User: I have a nanobody designed against the ribosomal protein S18-alanine N-acetyltransferase of Megasphaera.

Target: MSVTIRRAVLQDLPDIIAIEEASFSSPWSHQSLRAEFDNRVARYYVLEGDDGTVAAYADLWLIADEGQLANIAVHPSARGLGYGETLLRTAMEALFHDGCRSVFLEVRLSNAAAIALYEKLGYEKTAIRKGYYSQPVEDAYIMNCTKENYRWLSHLL

Starting nanobody: QVQLQESGGGLVQAGGSLRLSCAASGSTSNIYSMGWYRQAPGKQRELVAAIINEIRIYYANSVKGRFTISRDNAANTVYLQMNSLKPEDTAVYYCNVIVREPRQSADDYWGQGTQVTVSS

The two are predicted to dock like this:
Amino acid sequence: MSVTIRRAVLQDLPDIIAIEEASFSSPWSHQSLRAEFDNRVARYYVLEGDDGTVAAYADLWLIADEGQLANIAVHPSARGLGYGETLLRTAMEALFHDGCRSVFLEVRLSNAAAIALYEKLGYEKTAIRKGYYSQPVEDAYIMNCTKENYRWLSHLL
Amino acid sequence: QVQLQESGGGLVQAGGSLRLSCAASGSTSNIYSMGWYRQAPGKQRELVAAIINEIRIYYANSVKGRFTISRDNAANTVYLQMNSLKPEDTAVYYCNVIVREPRQSADDYWGQGTQVTVSS
Repeated sequence: MSVTIRRAVLQDLPDIIAIEEASFSSPWSHQSLRAEFDNRVARYYVLEGDDGTVAAYADLWLIADEGQLANIAVHPSARGLGYGETLLRTAMEALFHDGCRSVFLEVRLSNAAAIALYEKLGYEKTAIRKGYYSQPVEDAYIMNCTKENYRWLSHLL
Repeated sequence: QVQLQESGGGLVQAGGSLRLSCAASGSTSNIYSMGWYRQAPGKQRELVAAIINEIRIYYANSVKGRFTISRDNAANTVYLQMNSLKPEDTAVYYCNVIVREPRQSADDYWGQGTQVTVSS
């Protein structure tokens, strides 16, 4: 069975909203998710499962040669299939091909599973932002993956 | 809302220097990037220099070694020191600020632009 990863189109917005609301206790607003289609630096991606349904999305930014993972979510019903890693790798590799030198992200200090995934891909912790998150208040790690540190396809084997 | 006030442009001889500044006011607690773009007549707007995510400083190849970007965090002001100016640097320079709140889309703000003219 194969999946398709592509740039999102506005018609994907209802599916992106559903994934976001199902995935987070503090989801992005509908207005924010819509606004990212008009964001000049944003790159929206969706992953379609083999039945053609949108199962995951990712929102990345590129400013000059610096990328940012702004958001990523896999629908809870589609978890455990490697979709999050596959989508993130595809999106980051697209940025690197477009001249990106590194990708930043923020993650809760307590999110050990996400941190482990990011470290698997070649991310390193670079800073802590105190009180960055709310509900509950929590610090964030700032993590960075340079093109040189990125662990290409060998992590898929 | 963020308001941007640019200053420091003008006319200068080739080889001279100018310092641009851009003060950001309003909702500035979560500035993600601050930087400078420029647009010459008949050309597309291009990124000149930026401070991104408080960690990365970027320069376009055409200005490396001649221009320096810096930020006064207390004043939320970004500066562009432009040395060894060339006629090719003639353009309208625009301040750009991107604000990012956790769990929200980015907000993109632009200054009105300031003319820099470098005569030979």

How does it sit on the target?

Expert: Every structure and binding effect described here is a computed prediction, not a measurement. Numbering runs sequentially along each chain, without an antibody scheme.

The binder's CDR3 reaches across the site. Its Arg100 and Arg103 form salt bridges with the target's Glu106 and Glu20, while its Asp108 pairs with the target's Arg40. In CDR1, Tyr32 rests on the target's Trp61, Ile63 and Gln68. CDR2 covers target residues Ile63 to Glu66 and Phe104, and the framework adds contacts with the target's Arg40 and Ala64.

User: What does S105Q do?

Expert: Predicted binding is weaker. The binder's Ser105, in CDR3, nestles against the target's Trp28 and its helix residues Ser32 and Glu36. Glutamine loses touch with Glu36, which suggests that a longer side chain fits poorly here. The starting design stays.

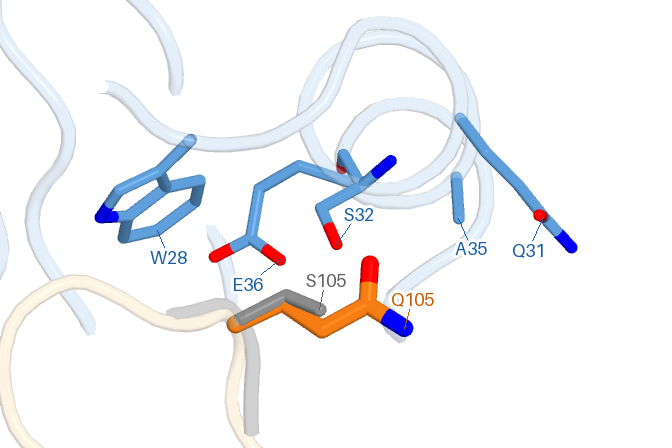
S105Q, with the old side chain in gray, the new one in orange, and target residues including Trp28, Ser32 and Glu36 in blue. In every panel, a dashed line is a polar contact in that particular model; the text follows the consensus of the predictions, so the two can differ.

User: And I55L, in CDR2?

Expert: It is predicted to be neutral. Either isomer lays a hydrophobic side chain against the target's Phe104, so the branching seems to matter little. Ile55 is retained.

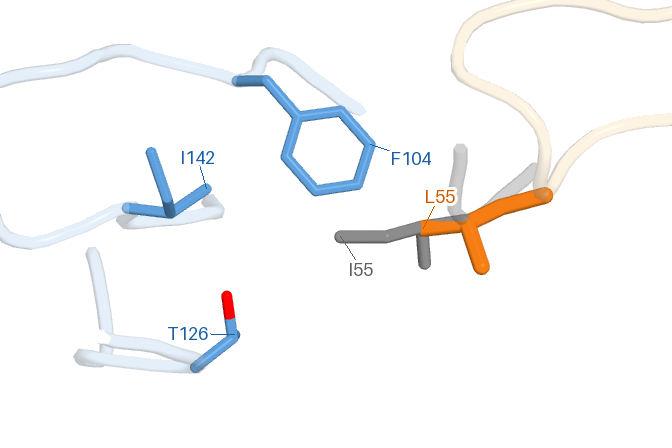
I55L beside the target's Phe104, Thr126 and Ile142.

User: How about Y58R?

Expert: That edit is predicted to be highly damaging. The binder's Tyr58, in CDR2, lies against the target's loop residues Ala64 and Asp65. Arginine makes salt bridges with Asp65 and Glu66, but the binder's Arg56 loses its own bridge to Asp65, and its Ile55 leaves the target's Phe104. The added charge may compete with Arg56, while giving up a useful ring. Tyrosine stays.

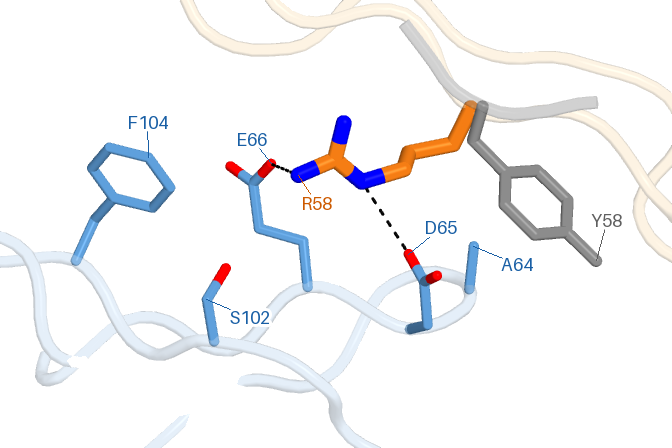
Y58R with the target's Ala64, Asp65 and Glu66.

User: What happens with R100N?

Expert: It underperforms in silico and is dropped. The binder's Arg100 runs past the target's Trp61, hydrogen-bonds to the backbone of Ala70 and pairs with Glu106. Asparagine, short and uncharged, keeps only the Trp61 contact, so reach and charge probably both count. The binder's Tyr32 also loses its contact with Trp61 and its hydrogen bond to the target's Gln68.

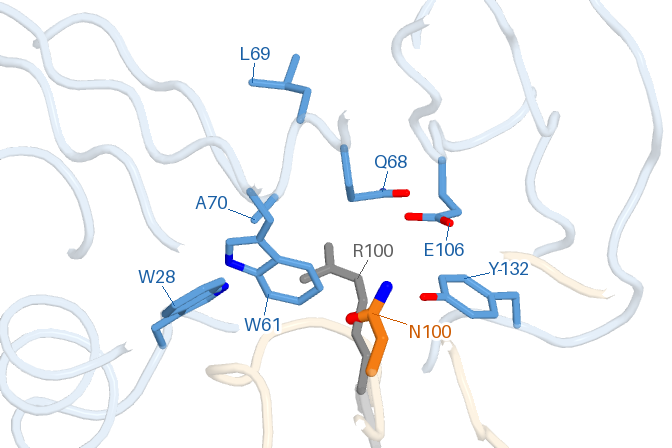
R100N among the target's Trp61, Ala70 and Glu106.

User: Next is Y32W.

Expert: This is predicted to be tolerated, with no clear gain. Like tyrosine, tryptophan covers the target's strand residues Trp61, Ile63 and Gln68 and hydrogen-bonds to the last. Either aromatic ring appears to serve, and the starting design remains the best so far.

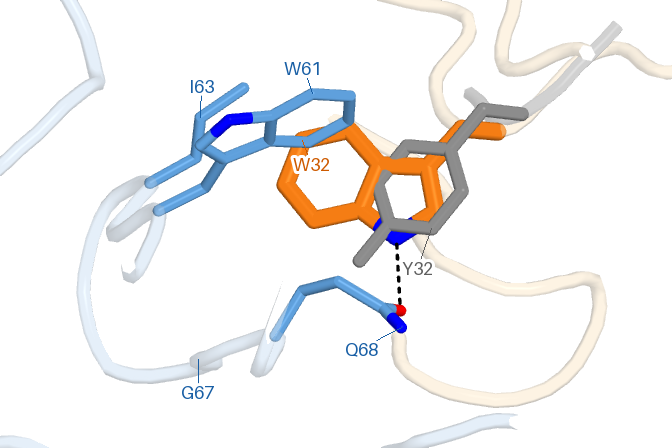
Y32W against the target's Trp61, Ile63 and Gln68.

User: What about A106P/D108E, both in CDR3?

Expert: The pair is predicted to be beneficial, and it becomes the best design so far. Proline keeps alanine's contact with the target's Trp61, and glutamate keeps the salt bridge to Arg40. The differences lie nearby: the backbone of the binder's Ser105 gains a hydrogen bond to the target's Ser32, and binder Arg103 reaches target Tyr133. Binder Arg100 shifts from Ala70 to Gln68, and binder Asn96 loses its bond to Arg40. Proline may steady the loop, or glutamate's length may let it settle, but neither edit is tested alone.

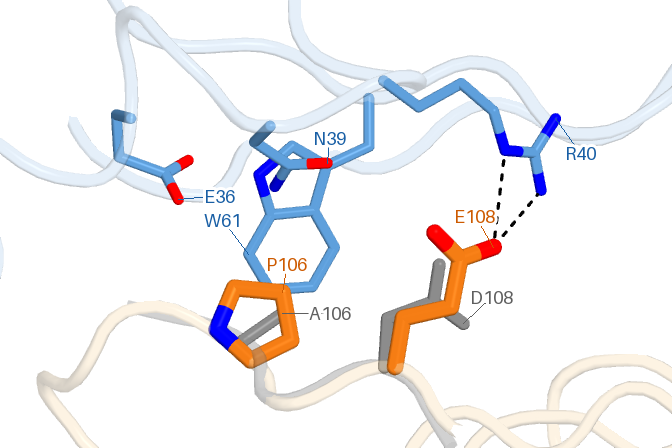
A106P/D108E near the target's Arg40 and Trp61.

User: Building on that design, what does R103L/S105V do?

Expert: Predicted binding is much weaker, so neither edit is kept. The binder's Arg103 pairs with the target's Glu20, hydrogen-bonds to the backbone of Ser26 and lies along Phe24 and Trp28. Leucine gives up that network, leaving a Tyr133 contact and a new backbone bond to Trp28. Valine at 105 loses the hydrogen bonds that serine now makes to the target's Ser32 and Glu36. Either loss of polar contacts could be costly.

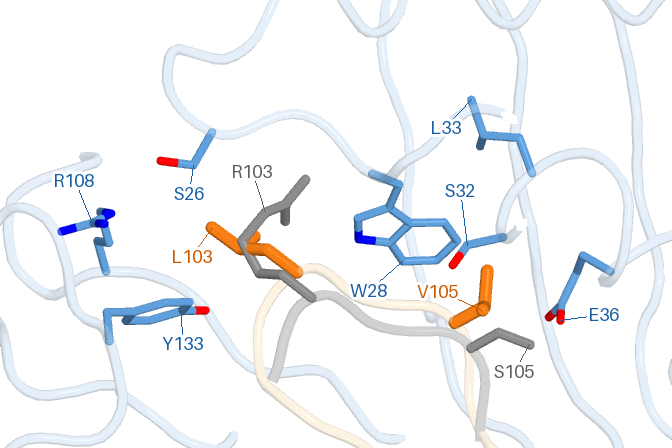
R103L/S105V with the target's Ser26, Trp28, Ser32, Glu36 and Tyr133.

User: And S105K?

Expert: It underperforms badly in silico, and serine stays. Lysine might seem a natural partner for the target's Glu36, yet no salt bridge forms. It lies against the target's Trp28, Ser32 and Ala35, and the hydrogen bonds to Ser32 and Glu36 vanish. As with glutamine, the side chain is probably too long.

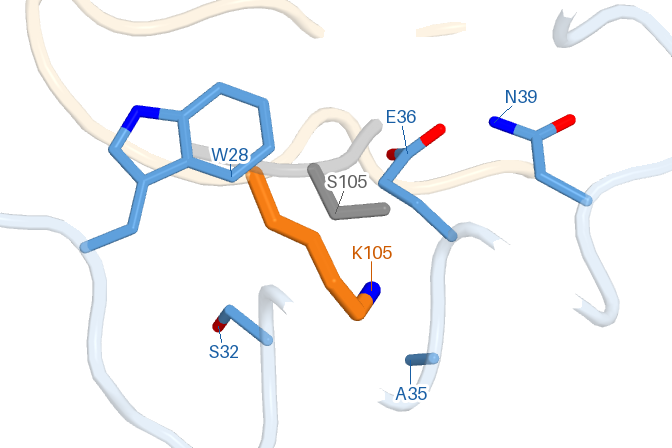
S105K beside the target's Trp28, Ser32, Ala35 and Glu36.

User: How does I52K fare?

Expert: It is predicted to be strongly deleterious and is not carried forward. The binder's Ile52, in CDR2, touches the target's Ile63 and Glu66. Lysine trades the Ile63 contact for salt bridges with Asp65 and Glu66. As at position 58, new ion pairs bring no net reward, perhaps because they do not repay the cost of taking a charge out of water next to the binder's Arg56.

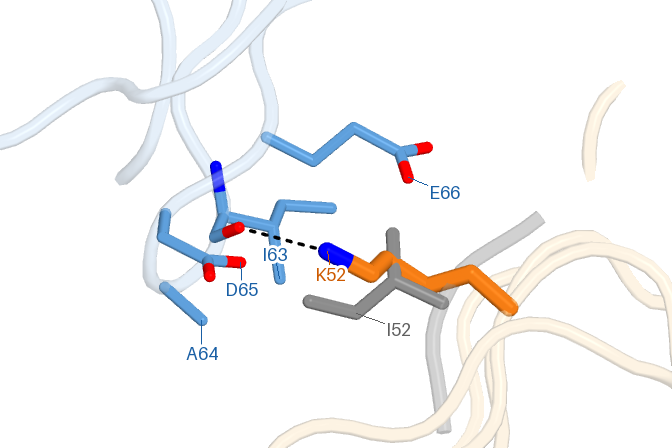
I52K with the target's Ile63, Asp65 and Glu66.

User: What comes of Q104M/S105T?

Expert: Together they are predicted to be very harmful, and both are discarded. The binder's Gln104 only grazes the target, as does methionine. Threonine hydrogen-bonds to the target's Ser32, but serine's backbone bond to that residue and its bond to Glu36 are gone. The binder's Arg103 also lets go of the target's Ser26 backbone, though it gains bonds to Trp28 and Asn71. Even an extra methyl may disturb this loop, but methionine could share the blame.

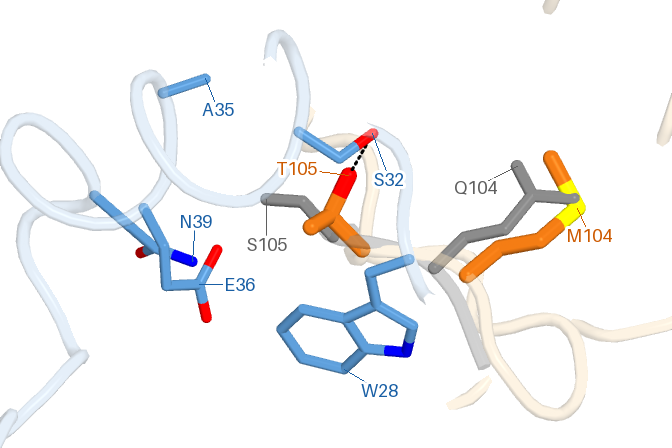
Q104M/S105T near the target's Trp28, Ser32 and Glu36.

User: And Y32L/R103W?

Expert: Predicted binding is weaker, leaving the best design so far unchanged. Leucine at 32 still touches the target's Trp61 and Ile63 but no longer reaches Gln68. Tryptophan at 103 lies against the target's Trp28 and Tyr133, without arginine's links to Glu20, Phe24 and Ser26. Bulk may be an incomplete substitute for charge, though the two edits cannot be separated.

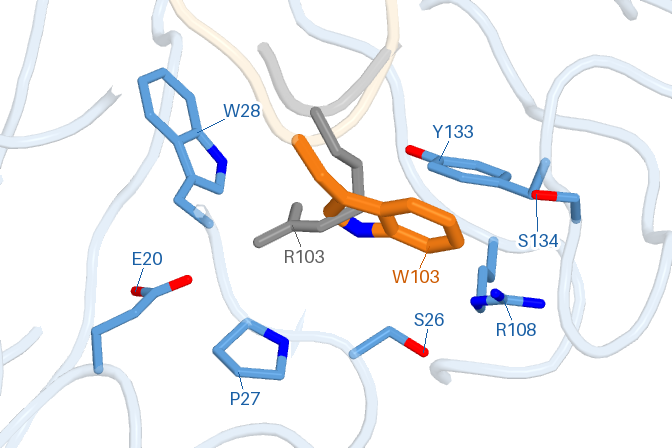
R103W with the target's Glu20, Ser26, Trp28 and Tyr133.

User: What does S33V/Y58F do?

Expert: It outperforms the best design so far in silico and takes its place. In CDR1, the binder's Ser33 hardly reaches the target's Ile63, whereas valine sits against it. At 58, tyrosine by now touches only the target's Ala64, while phenylalanine also meets Asp65. Both edits make the surface more hydrophobic, which plausibly suits the patch around Ile63 and Ala64. Their separate shares are unknown.

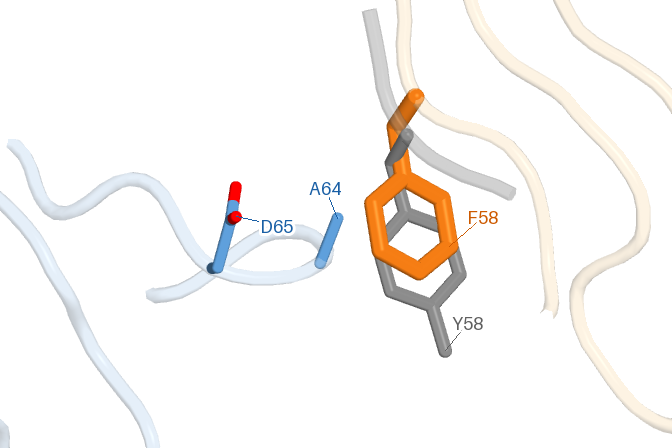
Y58F beside the target's Ala64 and Asp65.

User: What about S105K on this new background?

Expert: Here too, predicted binding is far weaker. Lysine again lies by the target's Trp28, Ser32 and Ala35 and forfeits the hydrogen bonds to Ser32 and Glu36. Seeing this on both backgrounds suggests a local misfit, and Ser105 remains.

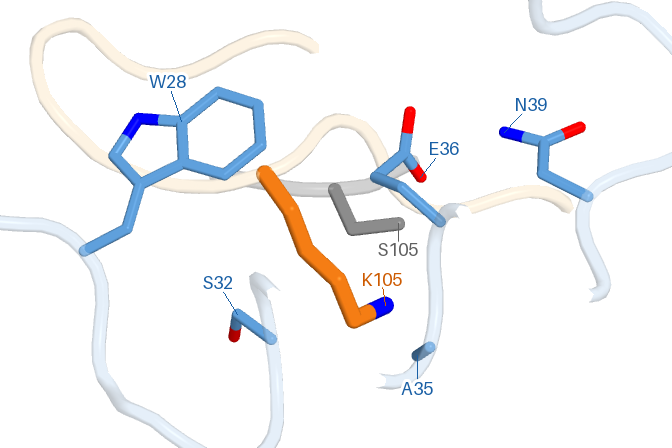
S105K with the target's Trp28, Ser32, Ala35 and Glu36.

User: How about Y32Q/P106N?

Expert: The combination is predicted to be harmful and is set aside. Glutamine at 32 keeps the target's Trp61 but loses Ile63. Asparagine at 106 also keeps Trp61 and adds a hydrogen bond to the target's Asn39, yet the backbone bond from binder Ser105 to target Ser32 disappears. That fits the idea of proline shaping the loop, although losing the ring at 32 could also explain the result.

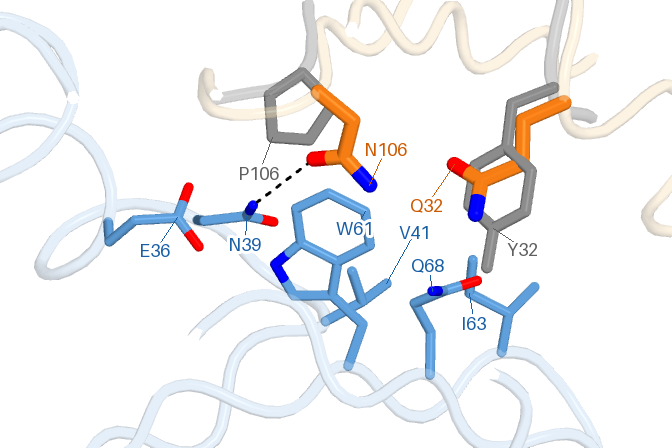
Y32Q/P106N among the target's Asn39, Trp61 and Ile63.

User: And N53D?

Expert: It is predicted to be advantageous, giving a new best design so far. On this background the binder's Asn53, in CDR2, merely brushes the target's Glu66. Aspartate is nearly the same size and forms a salt bridge with the target's Arg129. With no other contacts changing, that charge pairing is the likely reason.

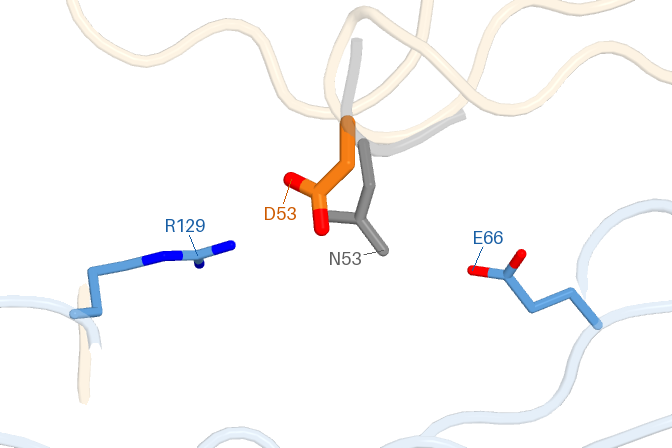
N53D with the target's Glu66 and Arg129.

User: What happens with Y32G/P102V?

Expert: It underperforms by a wide margin in silico and is not adopted. Glycine removes the ring that covers the target's Trp61 and Ile63, leaving no stable contact. In CDR3, valine keeps proline's contact with the target's Tyr132 and adds Tyr133. The gap at 32 is the obvious suspect, but replacing Pro102 may also loosen the loop.

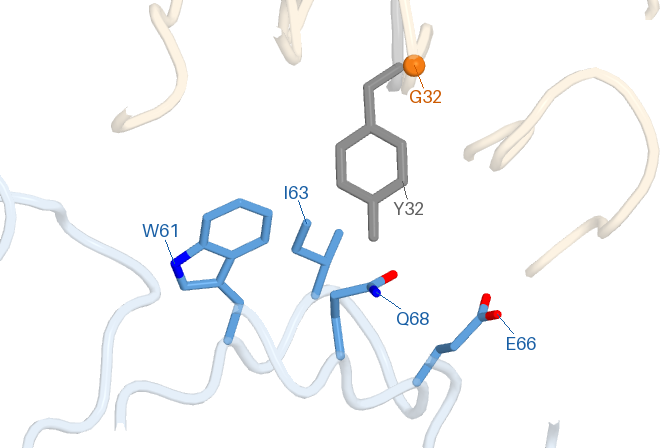
Y32G beside the target's Trp61, Ile63 and Gln68.

User: Which design is best overall?

Expert: It is the one carrying S33V/N53D/Y58F/A106P/D108E. Its predicted binding is much stronger than the starting design's, and its interface is modelled with confidence.

Final nanobody: QVQLQESGGGLVQAGGSLRLSCAASGSTSNIYVMGWYRQAPGKQRELVAAIIDEIRIFYANSVKGRFTISRDNAANTVYLQMNSLKPEDTAVYYCNVIVREPRQSPDEYWGQGTQVTVSS

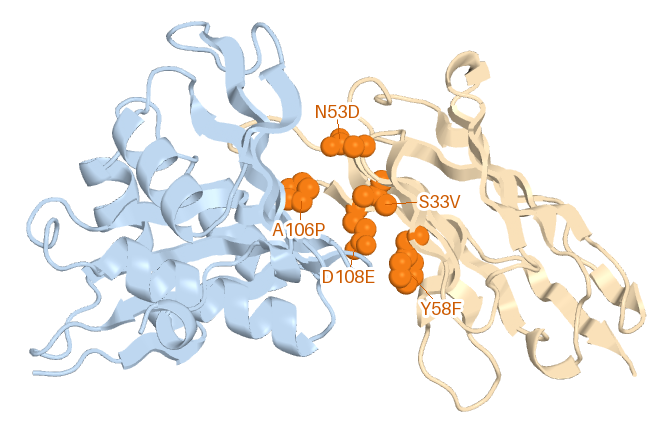
The final complex, with the target in pale blue, the binder in pale orange and side chains that differ from the start as orange spheres.

User: So what does this target want from a binder?

Expert: The predictions favor hydrophobic cover over the target's Trp61, Ile63 and Ala64. In the binder, that means an aromatic ring at 32, valine at 33 and phenylalanine at 58, with isoleucine kept at 52. Position 55 accepts isoleucine or leucine.

They also favor charges in particular places. Binder Arg100 and Arg103 reach the target's Glu106 and Glu20, binder Asp53 meets target Arg129, and an acid at 108 meets target Arg40. Against the target's helix at Ser32 and Glu36, a small serine at 105 does best, followed by proline at 106. The support for positions 33, 103, 106 and 108, and for phenylalanine at 58, comes only from paired edits.

The predictions argue against enlarging Ser105, shortening Arg100 and, less directly, removing the ring at 32 or the charge at 103. They also disfavor positive residues at 52 or 58: even with salt bridges to the target's Asp65 and Glu66, those designs are predicted to bind far more weakly.